Designing a minibinder against an Actinomycetes response regulator

The target is a response regulator transcription factor from Actinomycetes, possibly a single domain of it: MTERLMDLVSTGRATASPDPRLDRLSEREVEVLTRVGLGETNDEIASALHLSPATARTYVSRILAKLSARDRPELVVIAHRSGLVR

The starting binder is: SMVYINFFFELKLSGIKESEVKEQDKKFAKKLSELLKKLGVTDVEVIAVMGADGNTITELDIDVYVDEKDAPKLTLENMAKNAKKALKALN

Predicted structure:
Amino acid sequence: MTERLMDLVSTGRATASPDPRLDRLSEREVEVLTRVGLGETNDEIASALHLSPATARTYVSRILAKLSARDRPELVVIAHRSGLVR
Amino acid sequence: SMVYINFFFELKLSGIKESEVKEQDKKFAKKLSELLKKLGVTDVEVIAVMGADGNTITELDIDVYVDEKDAPKLTLENMAKNAKKALKALN
Repeated sequence: MTERLMDLVSTGRATASPDPRLDRLSEREVEVLTRVGLGETNDEIASALHLSPATARTYVSRILAKLSARDRPELVVIAHRSGLVR
Repeated sequence: SMVYINFFFELKLSGIKESEVKEQDKKFAKKLSELLKKLGVTDVEVIAVMGADGNTITELDIDVYVDEKDAPKLTLENMAKNAKKALKALN
């Protein structure tokens, strides 16, 4: 396990965000929210981003919490109103 | 004012059961939070990103919450060092 971590510094990245609206979201989370706004299912998001469906569900849950949204339809509304989708 | 900082690391950890990822994320976040307390971090959230094969963690997605005055203390290098230390402690 630990031997696979030797490259963390060389492959890592950091993003700091102040606390308005979508600025709470990381680049990955914005990408997931955009795809939710385009009507993609968790399976479609997982396929597009090369991650497991369970991880895609986890990202959606984290975005719901960060945006204080009740459900997926509210995320779709937020994505459209914020300009992430046309 | 409080800010969050997202750190994103690529790695390859094979042989991880998807059913155990959520509990492992909690343990990792707890250990990492302990290590980062002296740098002003008040909360840590983690997603260990499971790749499409359902067996390999391919990325660590780490949110830390910190006062803006302390944010410069959190460099990519010291975060990578502490993340490695936290992962070793879980073995």

Nothing here is measured in a lab, and every structure and outcome is a computed prediction.

If V49D were made in the starting binder, binding would probably be severely compromised. V49, on the binder's second strand, rests against target L51, T55 and Y59, whereas the aspartate design has no reliable placement on the target. Burying a charge in this largely nonpolar patch likely costs too much, and the starting binder remains the baseline.

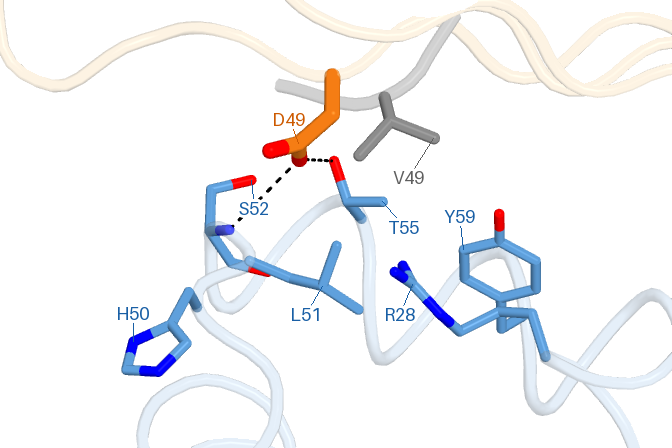
Binder edit V49D is shown near target L51, T55 and Y59, with the old side chain gray, the new one orange and target residues blue. Each close-up shows one of several predicted models, with close polar atoms joined by dashes; the text follows the consensus of the predictions, so the two can differ.

As a result of A71K, in the binder's second helix, predicted affinity is gained. Neither alanine nor lysine keeps a steady contact with the target, and binder D61 even loses its salt bridge to target R62, so the contacts do not explain the gain. A71K enters the baseline.

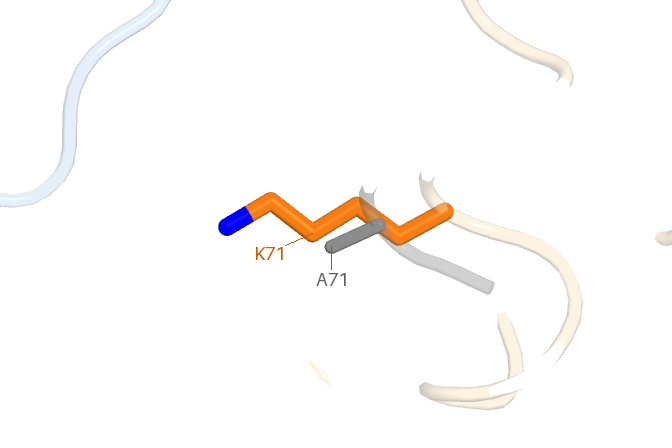
Binder edit A71K is shown, with no target residue near enough to draw.

In the modelled complex, the design with Y4N, S33E and A52L binds more favorably than the baseline. On the binder's first strand, Y4 lies against target R24 and L25 and hydrogen-bonds to the S26 backbone, while N4 bonds to the R24 backbone instead. Binder position 33, in the first helix, stays off the interface. On the second strand, L52 extends alanine's contact with target H50 to L51, which binder V49 now also touches. Added nonpolar contact may help, but no edit is isolated, and all three carry forward.

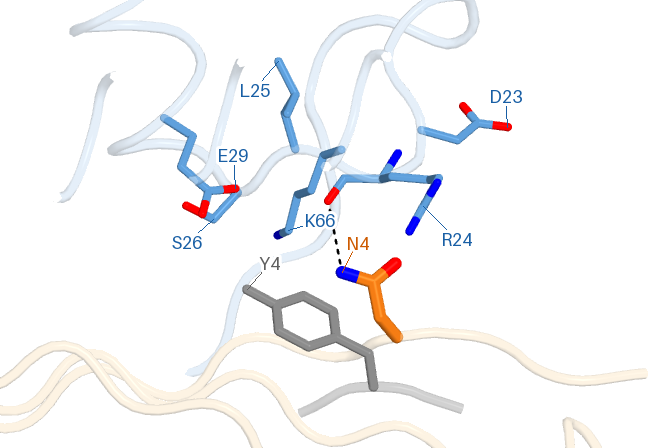
Binder edit Y4N is shown beside target R24, L25 and S26.

Per the model, I47E probably impairs recognition of the target severely. Binder I47, on the second strand, lies against target T58, Y59 and R62, and with glutamate no dependable complex emerges. Pairing with the arginine might look attractive, but the site seems to need a nonpolar side chain more than a complementary charge. The baseline stands.

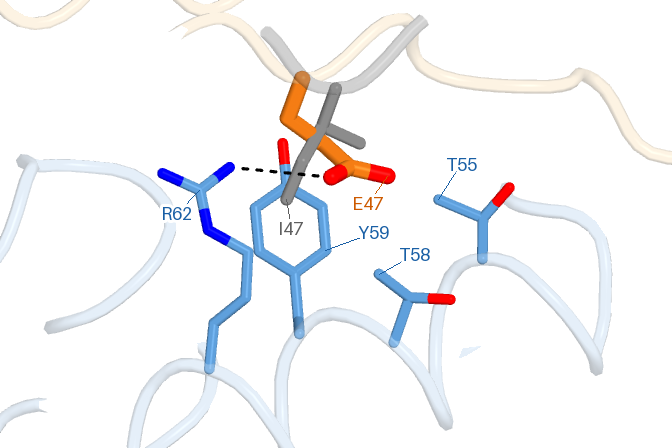
Binder edit I47E is shown with target T58, Y59 and R62.

Combining N4Y, I47E and A80L appears highly detrimental to predicted binding. The edits replace the binder asparagine bonded to target R24, the isoleucine against T58, Y59 and R62, and a third-helix alanine touching L8 and V9. The binder finds no settled position. I47E does this alone, so the result says little about the other two edits, and none is kept.

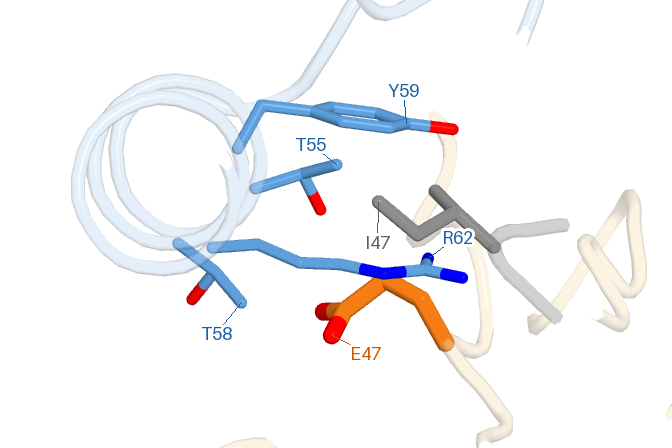
Binder edit I47E is shown facing target T55, T58, Y59 and R62.

Where K84Y is made, the binder's predicted affinity is roughly preserved. In the third helix, lysine touches target L8, while tyrosine lies against target T2 and R4 and hydrogen-bonds to T2. This looks like an even exchange of contacts, and the baseline keeps lysine.

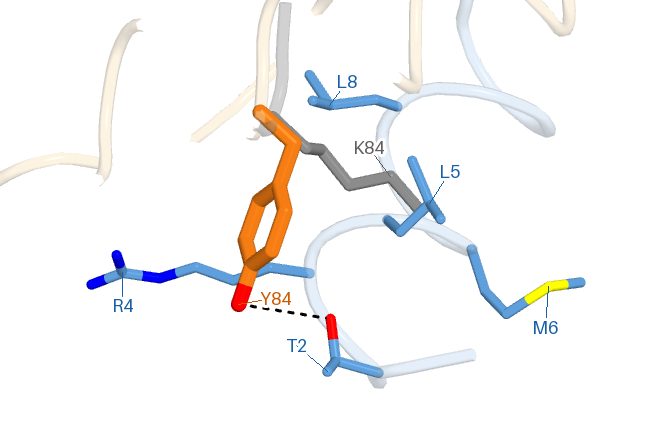
Binder edit K84Y is shown near target T2, R4 and L8.

If A48S, V49I and N91Y were made together, binding would probably be badly compromised. In the baseline, second-strand A48 grazes target T55, V49 sits against L51, T55 and Y59, and the binder's terminal N91 brushes target M1. The new design has no trustworthy docked arrangement and is dropped. Isoleucine is nonpolar like valine, so its extra bulk may crowd a snug site, though the other edits could be responsible.

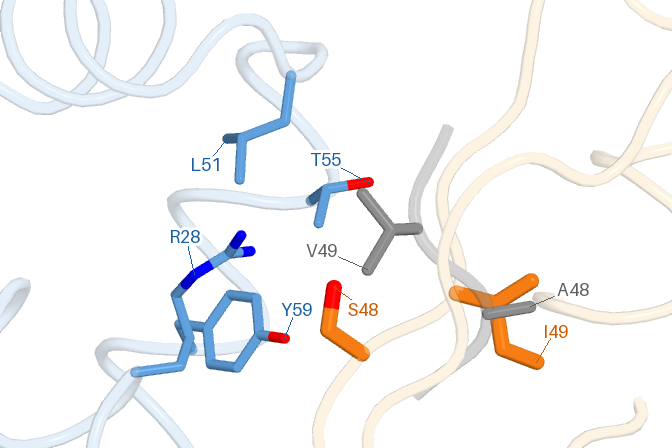
Binder edits V49I and A48S are laid onto the earlier pose, near target L51, T55 and Y59.

As a result of N4Y, Q24F and A80L, predicted affinity is about unchanged. Binder Y4 keeps asparagine's bond to the target R24 backbone and adds bonds to the S26 backbone and K66. Binder position 24, in the first helix, remains off the interface, and L80 touches target L8 but no longer V9. The binder shifts: L52 gains backbone hydrogen bonds with target S52 and T55, while first-strand N6 and F8 lose theirs with target T15 and R13. Gains and losses seem to cancel, and the baseline stays.

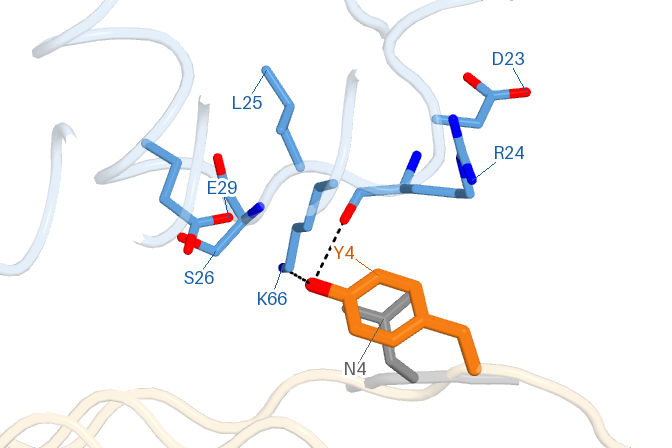
Binder edit N4Y is shown with target R24, S26 and K66.

In the modelled complex, the design with N4Y, I47E and L74F binds far less favorably than the baseline. Binder N4 bonds to target R24, I47 covers T58, Y59 and R62, and loop residue L74 has no lasting target contact. After the edits, no convincing complex forms. I47E is again a sufficient explanation, and the design is set aside.

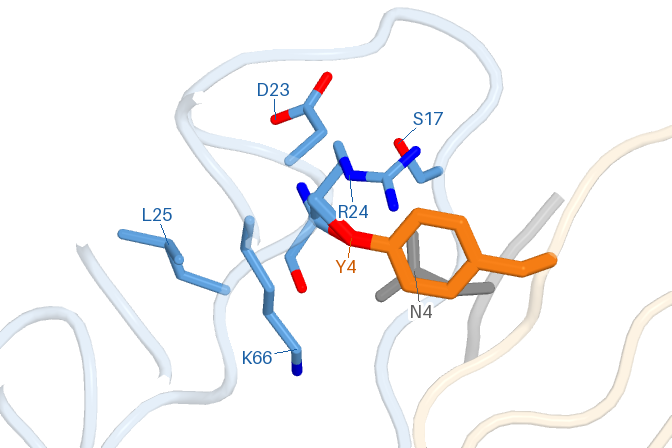
Binder edit N4Y is shown near target D23, R24 and L25.

Per the model, the combination of E45Q, G51N and L87N probably impairs recognition greatly. On the binder's second strand, E45 only grazes target R62, and G51 brushes H50, L51 and S52. Binder L87, in the third helix, makes no steady target contact. The edited binder cannot be placed reliably and is discarded. Glycine may leave room that asparagine fills, or losing leucine may loosen the binder's own fold.

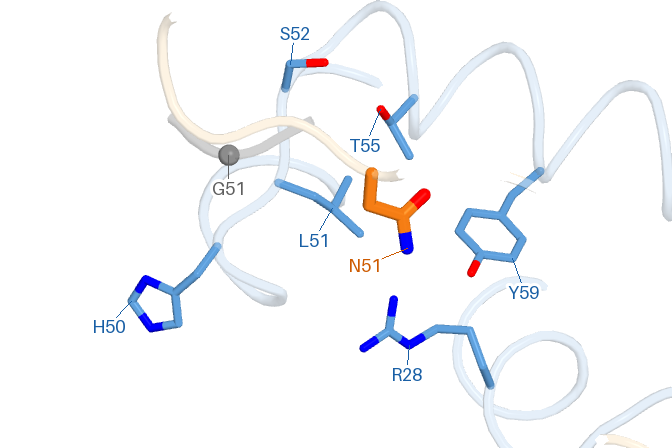
Binder edit G51N is laid onto the earlier pose, beside target H50, L51 and S52.

The set F7H, E45Y and D61E appears very detrimental to predicted binding. In the baseline binder, first-strand F7 rests on target A14, E45 skims R62, and third-strand D61 lies against and hydrogen-bonds to Y59. No well-defined complex results, so the edits are not kept. Histidine is more polar than phenylalanine and glutamate reaches farther than aspartate, so either could spoil a fit, as could the bulky tyrosine.

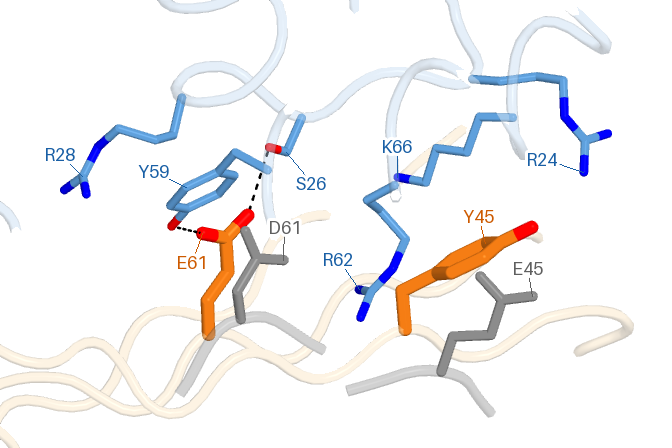
Binder edits D61E and E45Y are shown near target Y59, R62 and K66.

Where E18Q, M50N and N91V are made, predicted affinity falls steeply. Binder E18, in the first helix, hydrogen-bonds to target S52 and touches A54. Second-strand M50 makes backbone hydrogen bonds with target S52 and T55, and N91 just reaches M1. The new design has no reliable pose, and the baseline holds. Backbone bonds need no particular side chain, but asparagine favors strands less than methionine and might distort this edge.

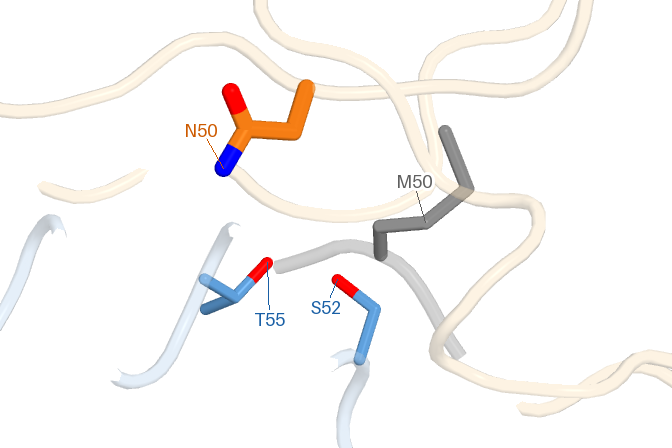
Binder edit M50N is laid onto the earlier pose, next to target S52 and T55.

If N4Y, L60I and K84Y were made together, binding would probably be improved. Binder Y4 trades asparagine's bond to the target R24 backbone for packing against R24 and L25 and hydrogen bonds to the S26 backbone and K66. Y84 spreads over target R4, L5 and L8, where lysine touches only L8. Third-strand position 60 stays off the interface. Binder L52 gains backbone bonds with target S52 and T55, this time without loss of the first-strand pairing, although binder E18 loses its bond to S52 and I47 leaves T58 and Y59. K84Y alone is neutral and neither other edit is isolated, so credit goes to the combination, which becomes the baseline.

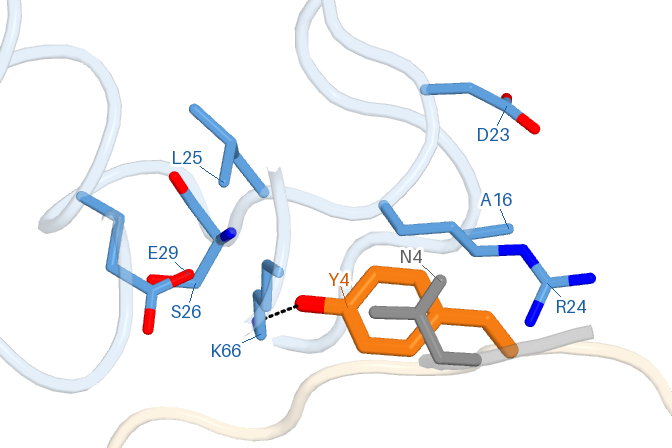
Binder edit N4Y is shown among target R24, L25, S26 and K66.

As a result of M2W, F9Y and N91Y, much predicted affinity is lost. On the binder's first strand, W2 gives up methionine's slight touch on target R24, while Y9 lies against target L8 and G12 just as phenylalanine does. Binder position 91 has no steady contact either way. Binder L52 loses its backbone bonds with target S52 and T55, though other contacts form, including a salt bridge from binder E45 to target R62. The added hydroxyl at position 9 may suit its nonpolar site poorly, but the cause is uncertain. The baseline is retained.

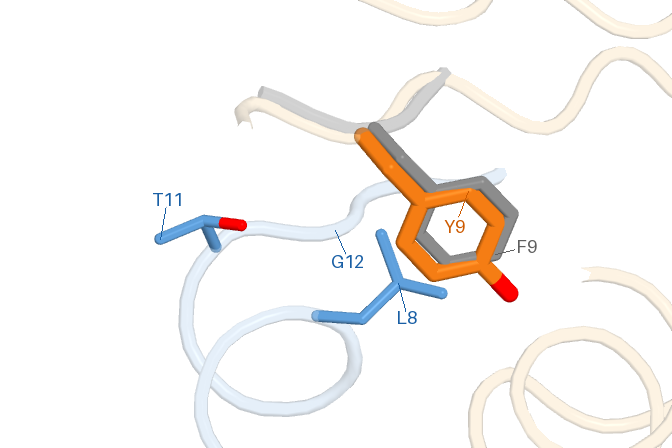
Binder edit F9Y is shown with target L8, T11 and G12.

In the modelled complex, the design with F7Y, L52A and L76S binds less favorably than the baseline. Binder Y7 loses phenylalanine's contact with target A14, and third-helix S76 loses leucine's with G12 and R13. A52 makes a backbone bond with target H50 in place of S52 and T55. The binder shifts, and its N6 and F8 no longer pair with target T15 and R13. Nonpolar contacts may help hold that pairing in place, and these edits are left behind.

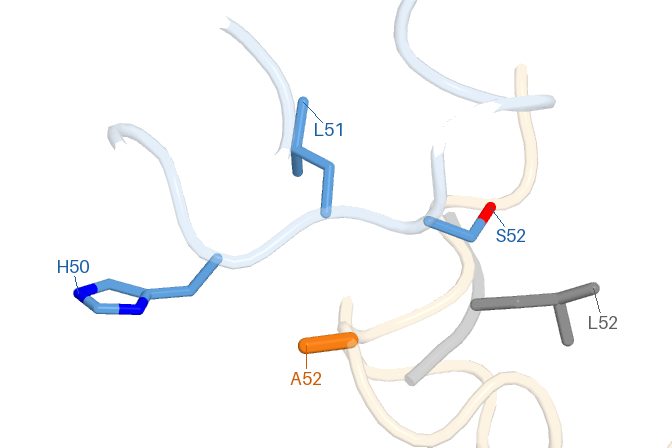
Binder edit L52A is shown near target H50, L51 and S52, with the old binder laid onto the new pose.

Per the model, F8L probably impairs recognition severely. Binder F8 pairs its first-strand backbone with target R13 and lays its ring against R13 and R28, whereas the leucine design yields no credible complex. A flat aromatic face suits arginine side chains, and nonpolar character alone apparently cannot replace it. The baseline keeps F8.

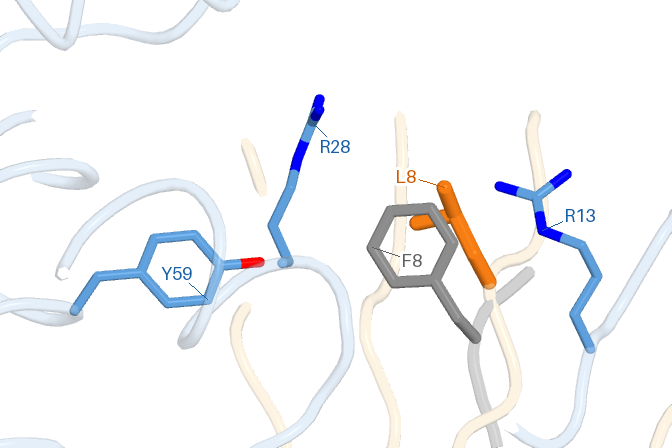
Binder edit F8L is shown with target R13, R28 and Y59.

Together, L13S, G51A and L52I appear strongly detrimental to predicted binding. Binder loop residue L13 has no steady target contact, G51 grazes target L51 and T55, and L52 makes backbone bonds with S52 and T55. The edited binder lacks a dependable pose and is not kept. Both designs that replace G51 fare this way, suggesting little room there, though neither isolates that edit.

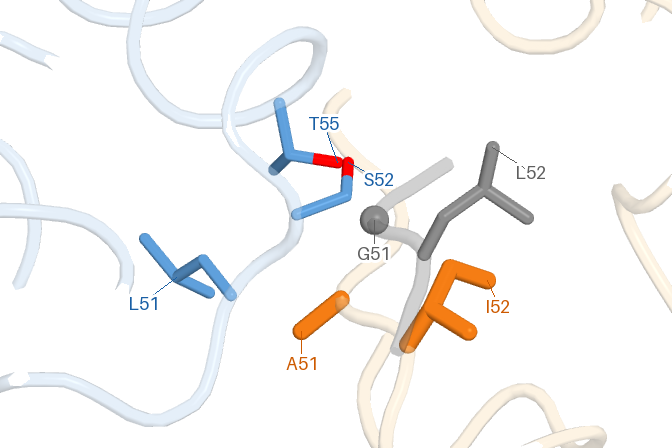
Binder edits L52I and G51A are shown beside target L51, S52 and T55.

Where K88M is made, predicted affinity drops. Binder K88, in the third helix, lies against target M1, and methionine keeps no steady contact. Losing this peripheral contact or the surface charge may account for the drop, and lysine stays.

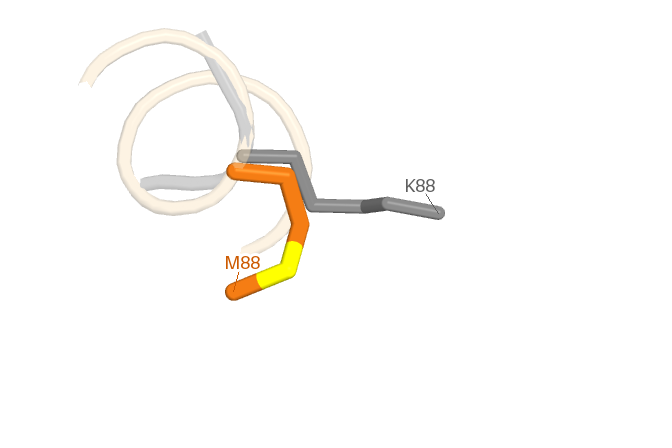
Binder edit K88M is shown with the old binder laid onto the new pose and no target residue near enough to draw.

The best design overall is the one produced by N4Y, L60I and K84Y, with a confidently modelled interface and much better predicted binding than the start. It differs from the start by S33E, A52L, L60I, A71K and K84Y, since position 4 has returned to tyrosine.

Its sequence is: SMVYINFFFELKLSGIKESEVKEQDKKFAKKLEELLKKLGVTDVEVIAVMGLDGNTITEIDIDVYVDEKDKPKLTLENMAKNAYKALKALN

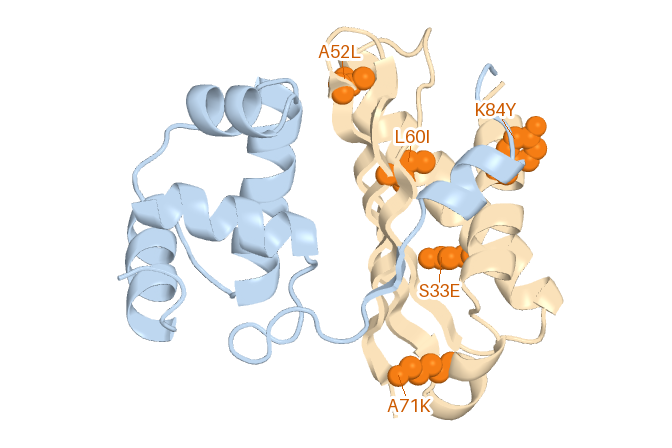
The whole final complex is shown with the target pale blue, the binder pale orange and side chains that differ from the start as orange spheres.

The predictions favor a binder that holds this target with two strand edges at once: N6 and F8 pair with target T15 and R13, and L52 bonds to target S52 and T55. Single edits most clearly support an aromatic ring at binder position 8 against target R13 and R28, nonpolar side chains at 47 and 49 facing target T58, Y59 and R62, and lysine at 88. Combined edits suggest, less firmly, keeping the binder's F7, F9, M50, G51, L52 and L76.

In the favored complex, binder Y4 covers target R24 and L25, and A80 and Y84 meet the target helix carrying L8. Acidic binder residues supply salt bridges, E59 to target R28 and D63 to R62 and K66, though neither is tested by an edit. The predictions disfavor acidic residues at binder positions 47 and 49, leucine at 8 and, tentatively, extra bulk at 49 or 51.